# Side-chain replacements in a minibinder against NAD(P)H-dependent oxidoreductase subunit E

The target was NAD(P)H-dependent oxidoreductase subunit E from Terrisporobacter.

Target sequence: MNNFFDEKQELFDRLDNVISTLPANPSSLMDILFEAQNIFGYLPQEVQSHIAKKLNMAPVEVYGVVSFYKSFSTVPTV

Starting binder: SSMSLEELLQAIQREVWIEYRAKFREKYPEPIEDPEDPDYEEYEEDFAEMLRAMKEEVREKLAEALQ

Backbone model:
Amino acid sequence: MNNFFDEKQELFDRLDNVISTLPANPSSLMDILFEAQNIFGYLPQEVQSHIAKKLNMAPVEVYGVVSFYKSFSTVPTV
Amino acid sequence: SSMSLEELLQAIQREVWIEYRAKFREKYPEPIEDPEDPDYEEYEEDFAEMLRAMKEEVREKLAEALQ
Repeated sequence: MNNFFDEKQELFDRLDNVISTLPANPSSLMDILFEAQNIFGYLPQEVQSHIAKKLNMAPVEVYGVVSFYKSFSTVPTV
Repeated sequence: SSMSLEELLQAIQREVWIEYRAKFREKYPEPIEDPEDPDYEEYEEDFAEMLRAMKEEVREKLAEALQ
């Protein structure tokens, strides 16, 4: 386990690199969610909000998609 | 050159998401984020139904692609 707060910025930097390779609109949502799940291991609200902002989407839209698909988790895995 | 099963699934999900979201936004041009909004429950129910329909469409398209 990385130091929780000190390592979080590095994970967001990796996510932003992925986002930069894709269209900055809602069409990229599914691709970004899969990569974010791979990077973070789960999709907490702050990651979802970050993605929503980058794609000009409402956070509730992102949460709806994340909560519907079993491949995504909003809590840390053990 | 050939697409893996995972890549095929993700491509289908991307296509279906774009199509279904566009149709959803014709009915709901703006998302409803406030739980106190009188239309909030209908919005959430319709969004959940859109996701269910997307899941079925993805399943159908994947099955067709694998024939």

All structures and outcomes were computed rather than measured, with each effect drawn from a comparison of predicted interfaces.

## Around target F68 and E61

After A48Y, the binder showed about the same predicted affinity as its parent, the starting design. In the binder's second helix, A48 had no stable target contact, and the tyrosine only grazed target F68, apparently adding little buried surface. The replacement was not kept.

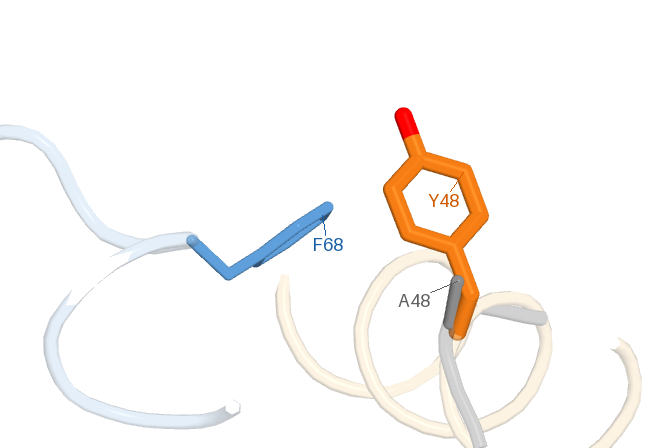
A48Y beside target F68, with the old side chain in gray, the new one in orange and target residues in blue. These views use one predicted model apiece and draw its polar contacts as dashes; the text counts only contacts that most of the models share.

As far as predicted binding went, Y43L was neutral. Binder Y43, also in the second helix, only brushed target E61, and leucine made no lasting contact. There seemed to be little to lose in this background, and the parent stayed unchanged.

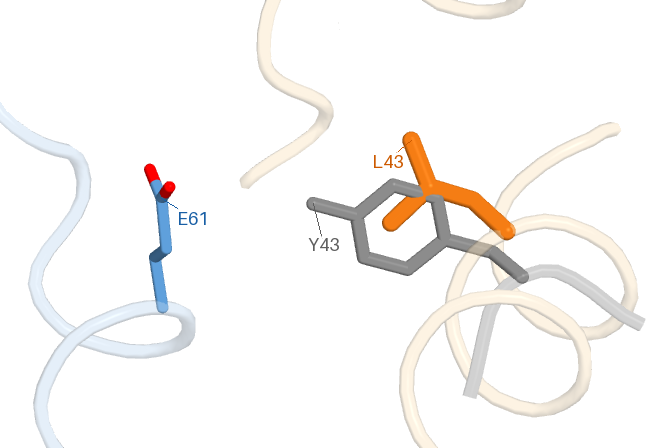
Y43L with target E61.

With R21N present, the binder's modelled hold on the target tightened greatly. In the first helix, R21 had rested against target P26 and formed a salt bridge with E61, whereas asparagine just skimmed target P26 and S27. Elsewhere, binder R14 settled against target D31, binder W17 against target P26, and binder E30 gained a hydrogen bond to target N56. Binder Q13 and I18 lost contact with target M30 and S27, respectively.

The shorter side chain may have let the binder seat better overall, outweighing the lost salt bridge. This variant became the parent.

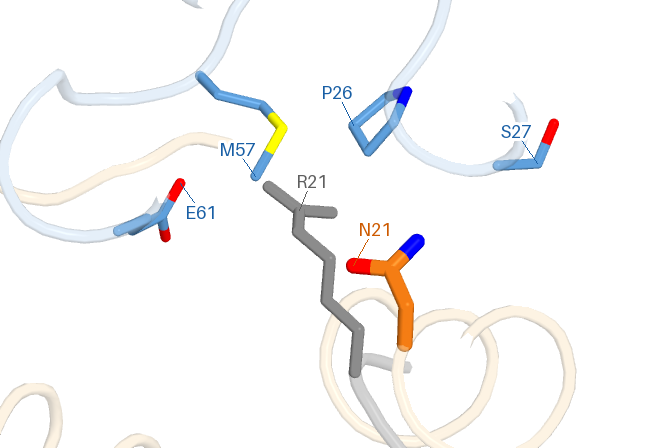
R21N among target P26, S27, M57 and E61.

## The target's aromatic residues

The model indicated that L51I/R52M weakened the interface. Binder L51, in the second helix, had touched target G64, V65 and F68, and isoleucine lost G64. Binder position 52 met target F68 with either side chain, and binder P31 gained contact with target N56. Isoleucine branches close to the backbone and may have fitted less well, but neither replacement was tested alone. Both were dropped.

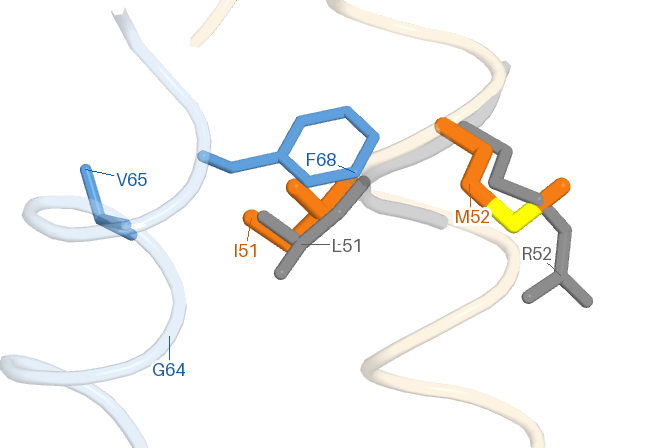
L51I/R52M with target G64, V65 and F68.

After E6K/Q13M, the binder showed a gain in predicted affinity over the parent. Both positions lay in the first helix. Binder E6 had no regular partner, and lysine barely reached target N38. Binder Q13 had contacted target F34 and Y69, and methionine kept these while adding M30 and F68, although binder W17 lost contact with target S27.

A flexible, nonpolar methionine suits such a cluster of greasy side chains, making it the likelier contributor, though no variant separated the pair. Both were carried forward.

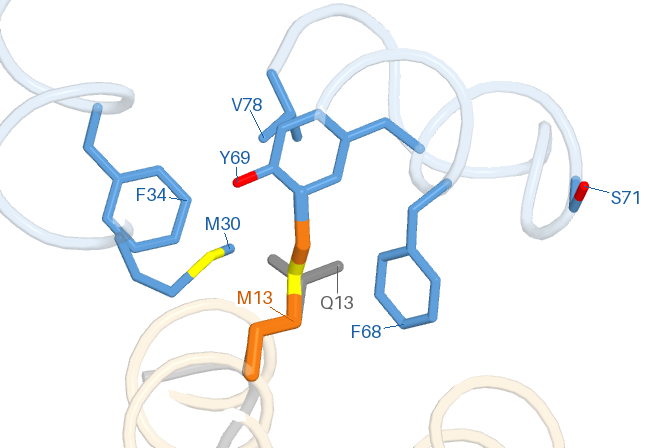
Q13M among target M30, F34, F68 and Y69.

For computed binding, Q10I was neutral and was not kept. Glutamine and isoleucine both lay against target F34 from the first helix, so extra hydrophobicity apparently offered little here. New contacts from binder P31 to target N56 and binder F47 to target V65 brought no clear benefit.

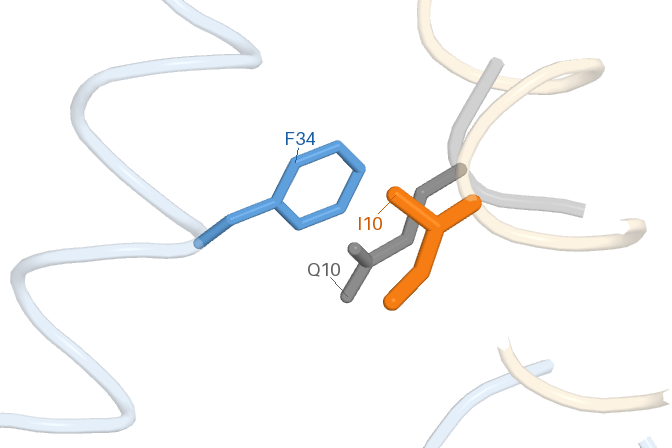
Q10I beside target F34.

With K55E in place, the binder's predicted hold loosened, so the parent stood. From the second helix, K55 had stretched across target F68 and F72, while glutamate reached only F68. Lysine's long hydrocarbon stem and positive tip probably suited these rings better than a shorter, negative side chain.

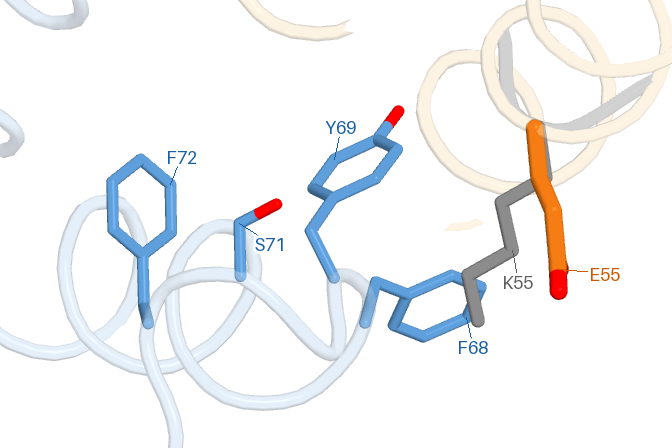
K55E with target F68, Y69, S71 and F72.

## Target E61 and its surroundings

According to the model, R25L weakened the interface. Binder R25, in the first helix, had formed a salt bridge with target E61. Leucine could not replace that pairing and only grazed target P26, while binder W17 lost its packing against that proline. The lost charge pair was a plausible cause, and arginine stayed.

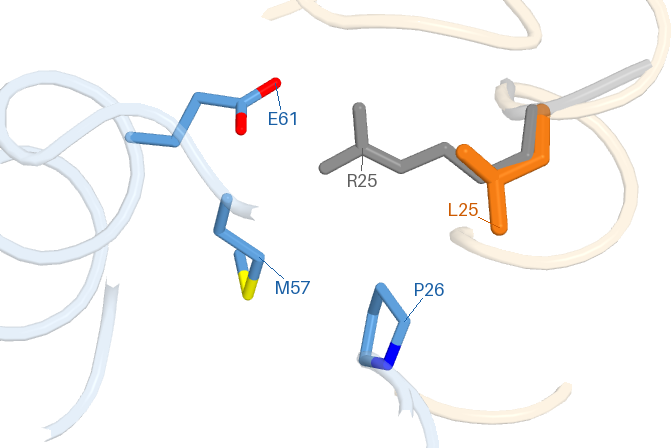
R25L with target P26, M57 and E61.

After R25Q/R59G, the binder showed a large loss in predicted affinity relative to the parent. Glutamine leaned on target P26 but gave up the salt bridge to E61. In the second helix, glycine removed binder R59's contact with target F72, and its flexibility may also have destabilized the helix. Binder P31 gained contact with target N56. Either replacement could have contributed to the drop, and neither was kept.

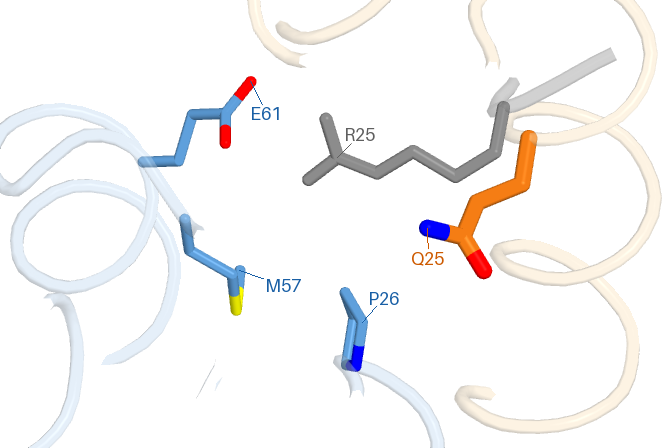
R25Q with target P26, M57 and E61.

As far as modelled binding went, F24M was severely detrimental and was discarded. Binder F24, in the first helix, had scarcely touched target E61. Methionine had no stable target contact, and binder I18 regained target S27. These small changes did not explain so large a loss, though the ring may have supported the binder's own fold.

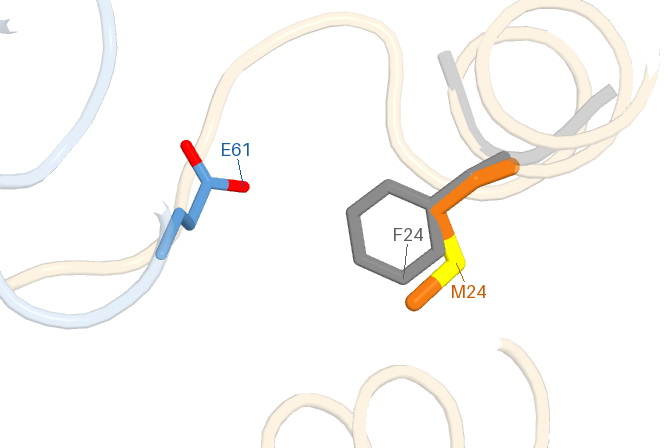
F24M near target E61.

With Y43W present, the computed hold on the target loosened. In this parent, binder Y43 both lay against target E61 and hydrogen-bonded to it. Tryptophan touched target V60 and E61 but lost the bond. Binder W17 also lost its packing on target P26, while binder I18 gained target S27.

The tyrosine, which was retained, seemed to matter once its hydroxyl was engaged. That would fit the neutral Y43L result, obtained in a design without this hydrogen bond.

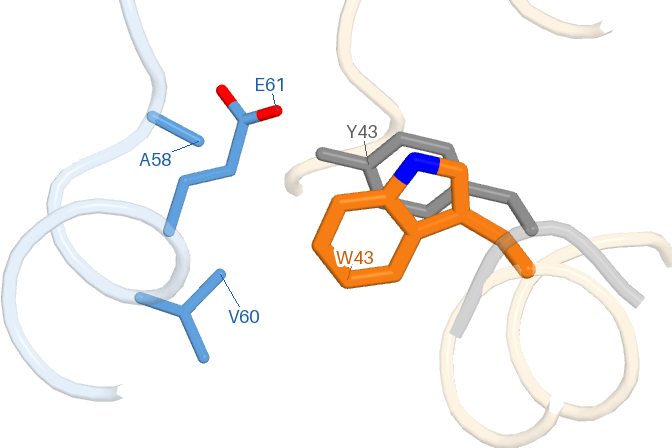
Y43W with target A58, V60 and E61.

## Opposite target F72

The model indicated that R59I strengthened the interface. Both side chains met target F72 from the second helix, so the contacts alone did not explain the gain. A compact hydrophobic residue may have covered the ring without bringing along a flexible, strongly hydrated charge. This variant became the parent.

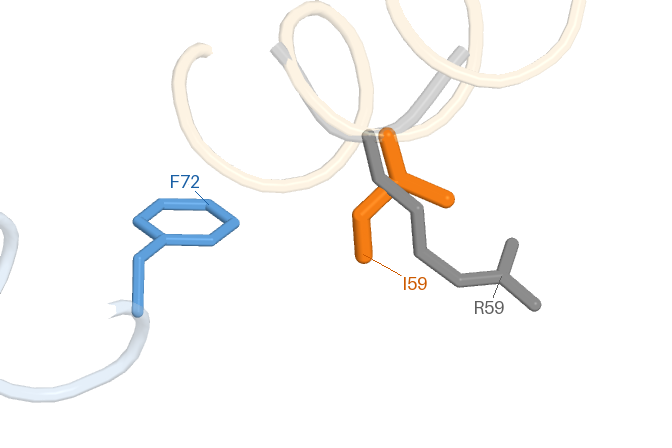
R59I beside target F72.

After I59V, predicted affinity was about level with the new parent. Valine still reached target F72, suggesting that either branched nonpolar side chain was enough. Isoleucine stayed.

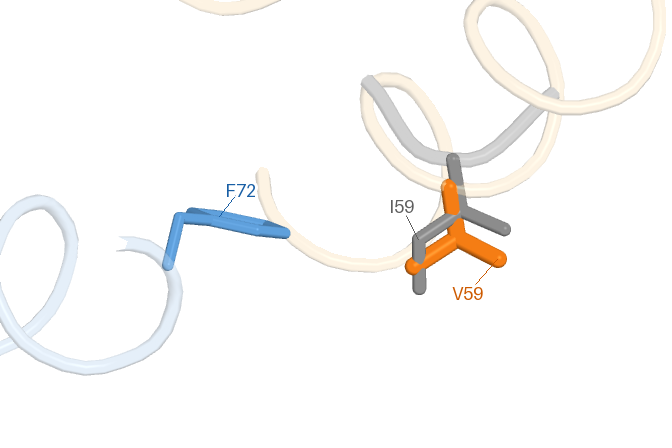
I59V beside target F72.

## The binder's first helix and loop

For predicted binding, R14V/W17M was highly detrimental. In the parent's first helix, R14 lay against target D31 and formed a salt bridge with it. Binder W17 hydrogen-bonded to the backbone of target P26 and nestled among P26, L29, M30, M57 and V65. The variant could not be placed reliably on the target, so its contacts were unknown and the loss could not be divided between the replacements. Both were dropped.

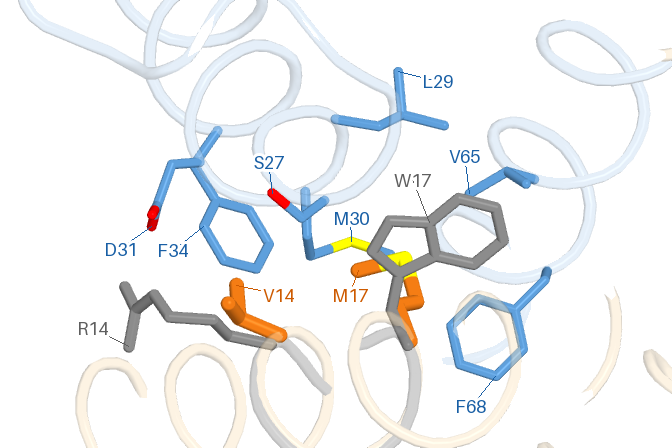
R14V/W17M laid onto the earlier design's pose, with target S27, L29, M30, D31, F34, V65 and F68.

With W17I alone, the modelled hold also loosened drastically, again without a trustworthy binding position. Replacing the tryptophan was therefore enough for a large loss even with binder R14 intact. Isoleucine, like methionine, is hydrophobic but lacks the broad ring and its hydrogen-bond donor, so this site probably needed more than greasiness. W17 stayed.

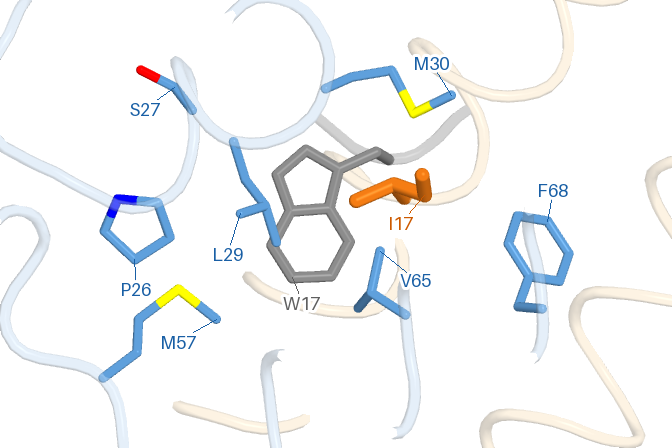
W17I with target P26, L29, M30, M57 and V65.

In the model, E30Q/E36D left the interface about as strong as before. In the binder's loop, glutamine preserved E30's hydrogen bond to target N56, suggesting that this bond needed no charge. Neither acidic residue at binder position 36 engaged the target consistently. The pair was not carried forward.

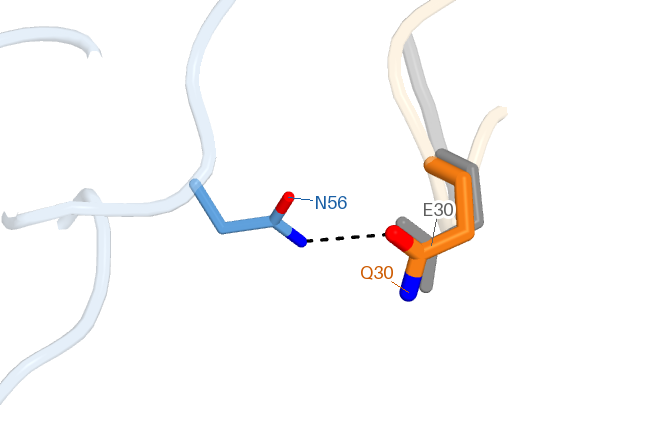
E30Q with target N56.

## The binder's second helix

After L51D, the binder showed a steep loss in predicted affinity, and leucine was retained. L51 had covered target G64 and V65, whereas aspartate only brushed G64 and F68. Glycine and valine offer no side-chain partner for a carboxylate, so the replacement probably sacrificed packing and put a charge where it was costly to bury.

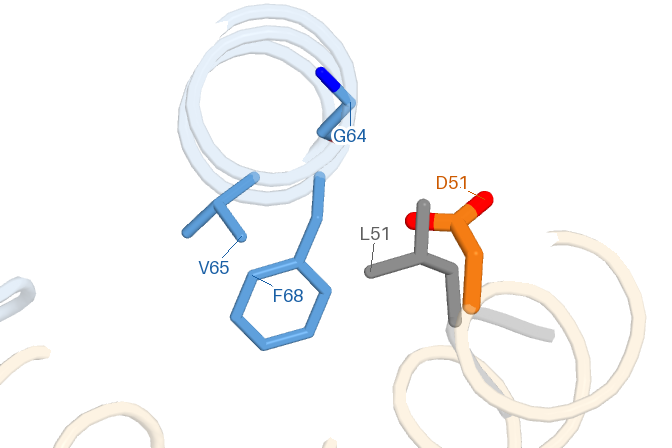
L51D with target G64, V65 and F68.

As far as computed binding went, K55A was detrimental and was not kept. Alanine still touched target F68 but lost F72. Binder M13, M54 and V58 also lost contact with target F68, although binder L51 gained it. Since both alanine and glutamate fell short of target F72, lost reach explained the results at position 55 more readily than a negative charge alone.

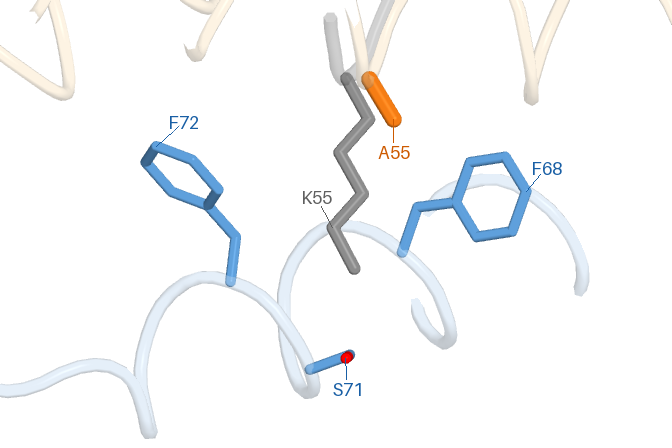
K55A with target F68, S71 and F72.

## The interface as a whole

The best design carried E6K/Q13M/R21N/R59I. It was predicted to bind far better than the starting design, with a confidently modelled interface.

Final binder: SSMSLKELLQAIMREVWIEYNAKFREKYPEPIEDPEDPDYEEYEEDFAEMLRAMKEEVIEKLAEALQ

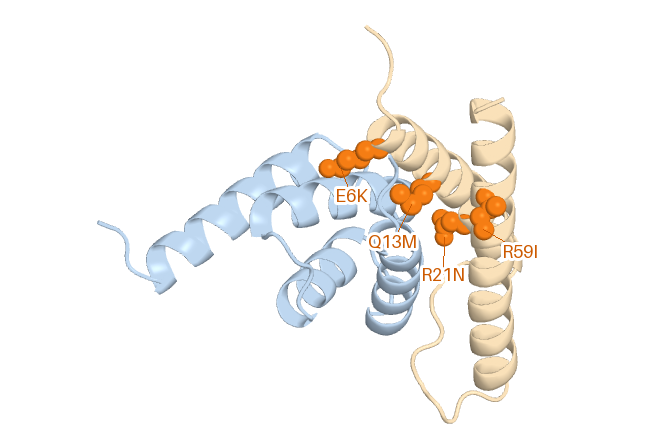
The final complex, with the target in pale blue, the binder in pale orange and side chains that differ from the start as orange spheres.

The predictions favored a binder anchored by W17, combining broad hydrophobic packing with a hydrogen bond to the backbone of target P26. Around target M30 and the aromatic residues, they favored methionine at binder position 13 (tested only alongside K6), a long lysine at 55, and isoleucine or valine at 59. Leucine at binder position 51 suited target G64 and V65.

Among polar contacts, the preferred design paired binder R25 and Y43 with target E61, and binder R14, never replaced alone, with target D31. Either glutamate or glutamine at binder position 30 served target N56. The short asparagine did far better than arginine at binder position 21, and F24 was worth keeping despite minimal target contact.

The predictions argued against smaller aliphatic residues at binder position 17, acidic residues at 51 or 55, shortening K55, and giving up established polar bonds from R25 or Y43 to target E61.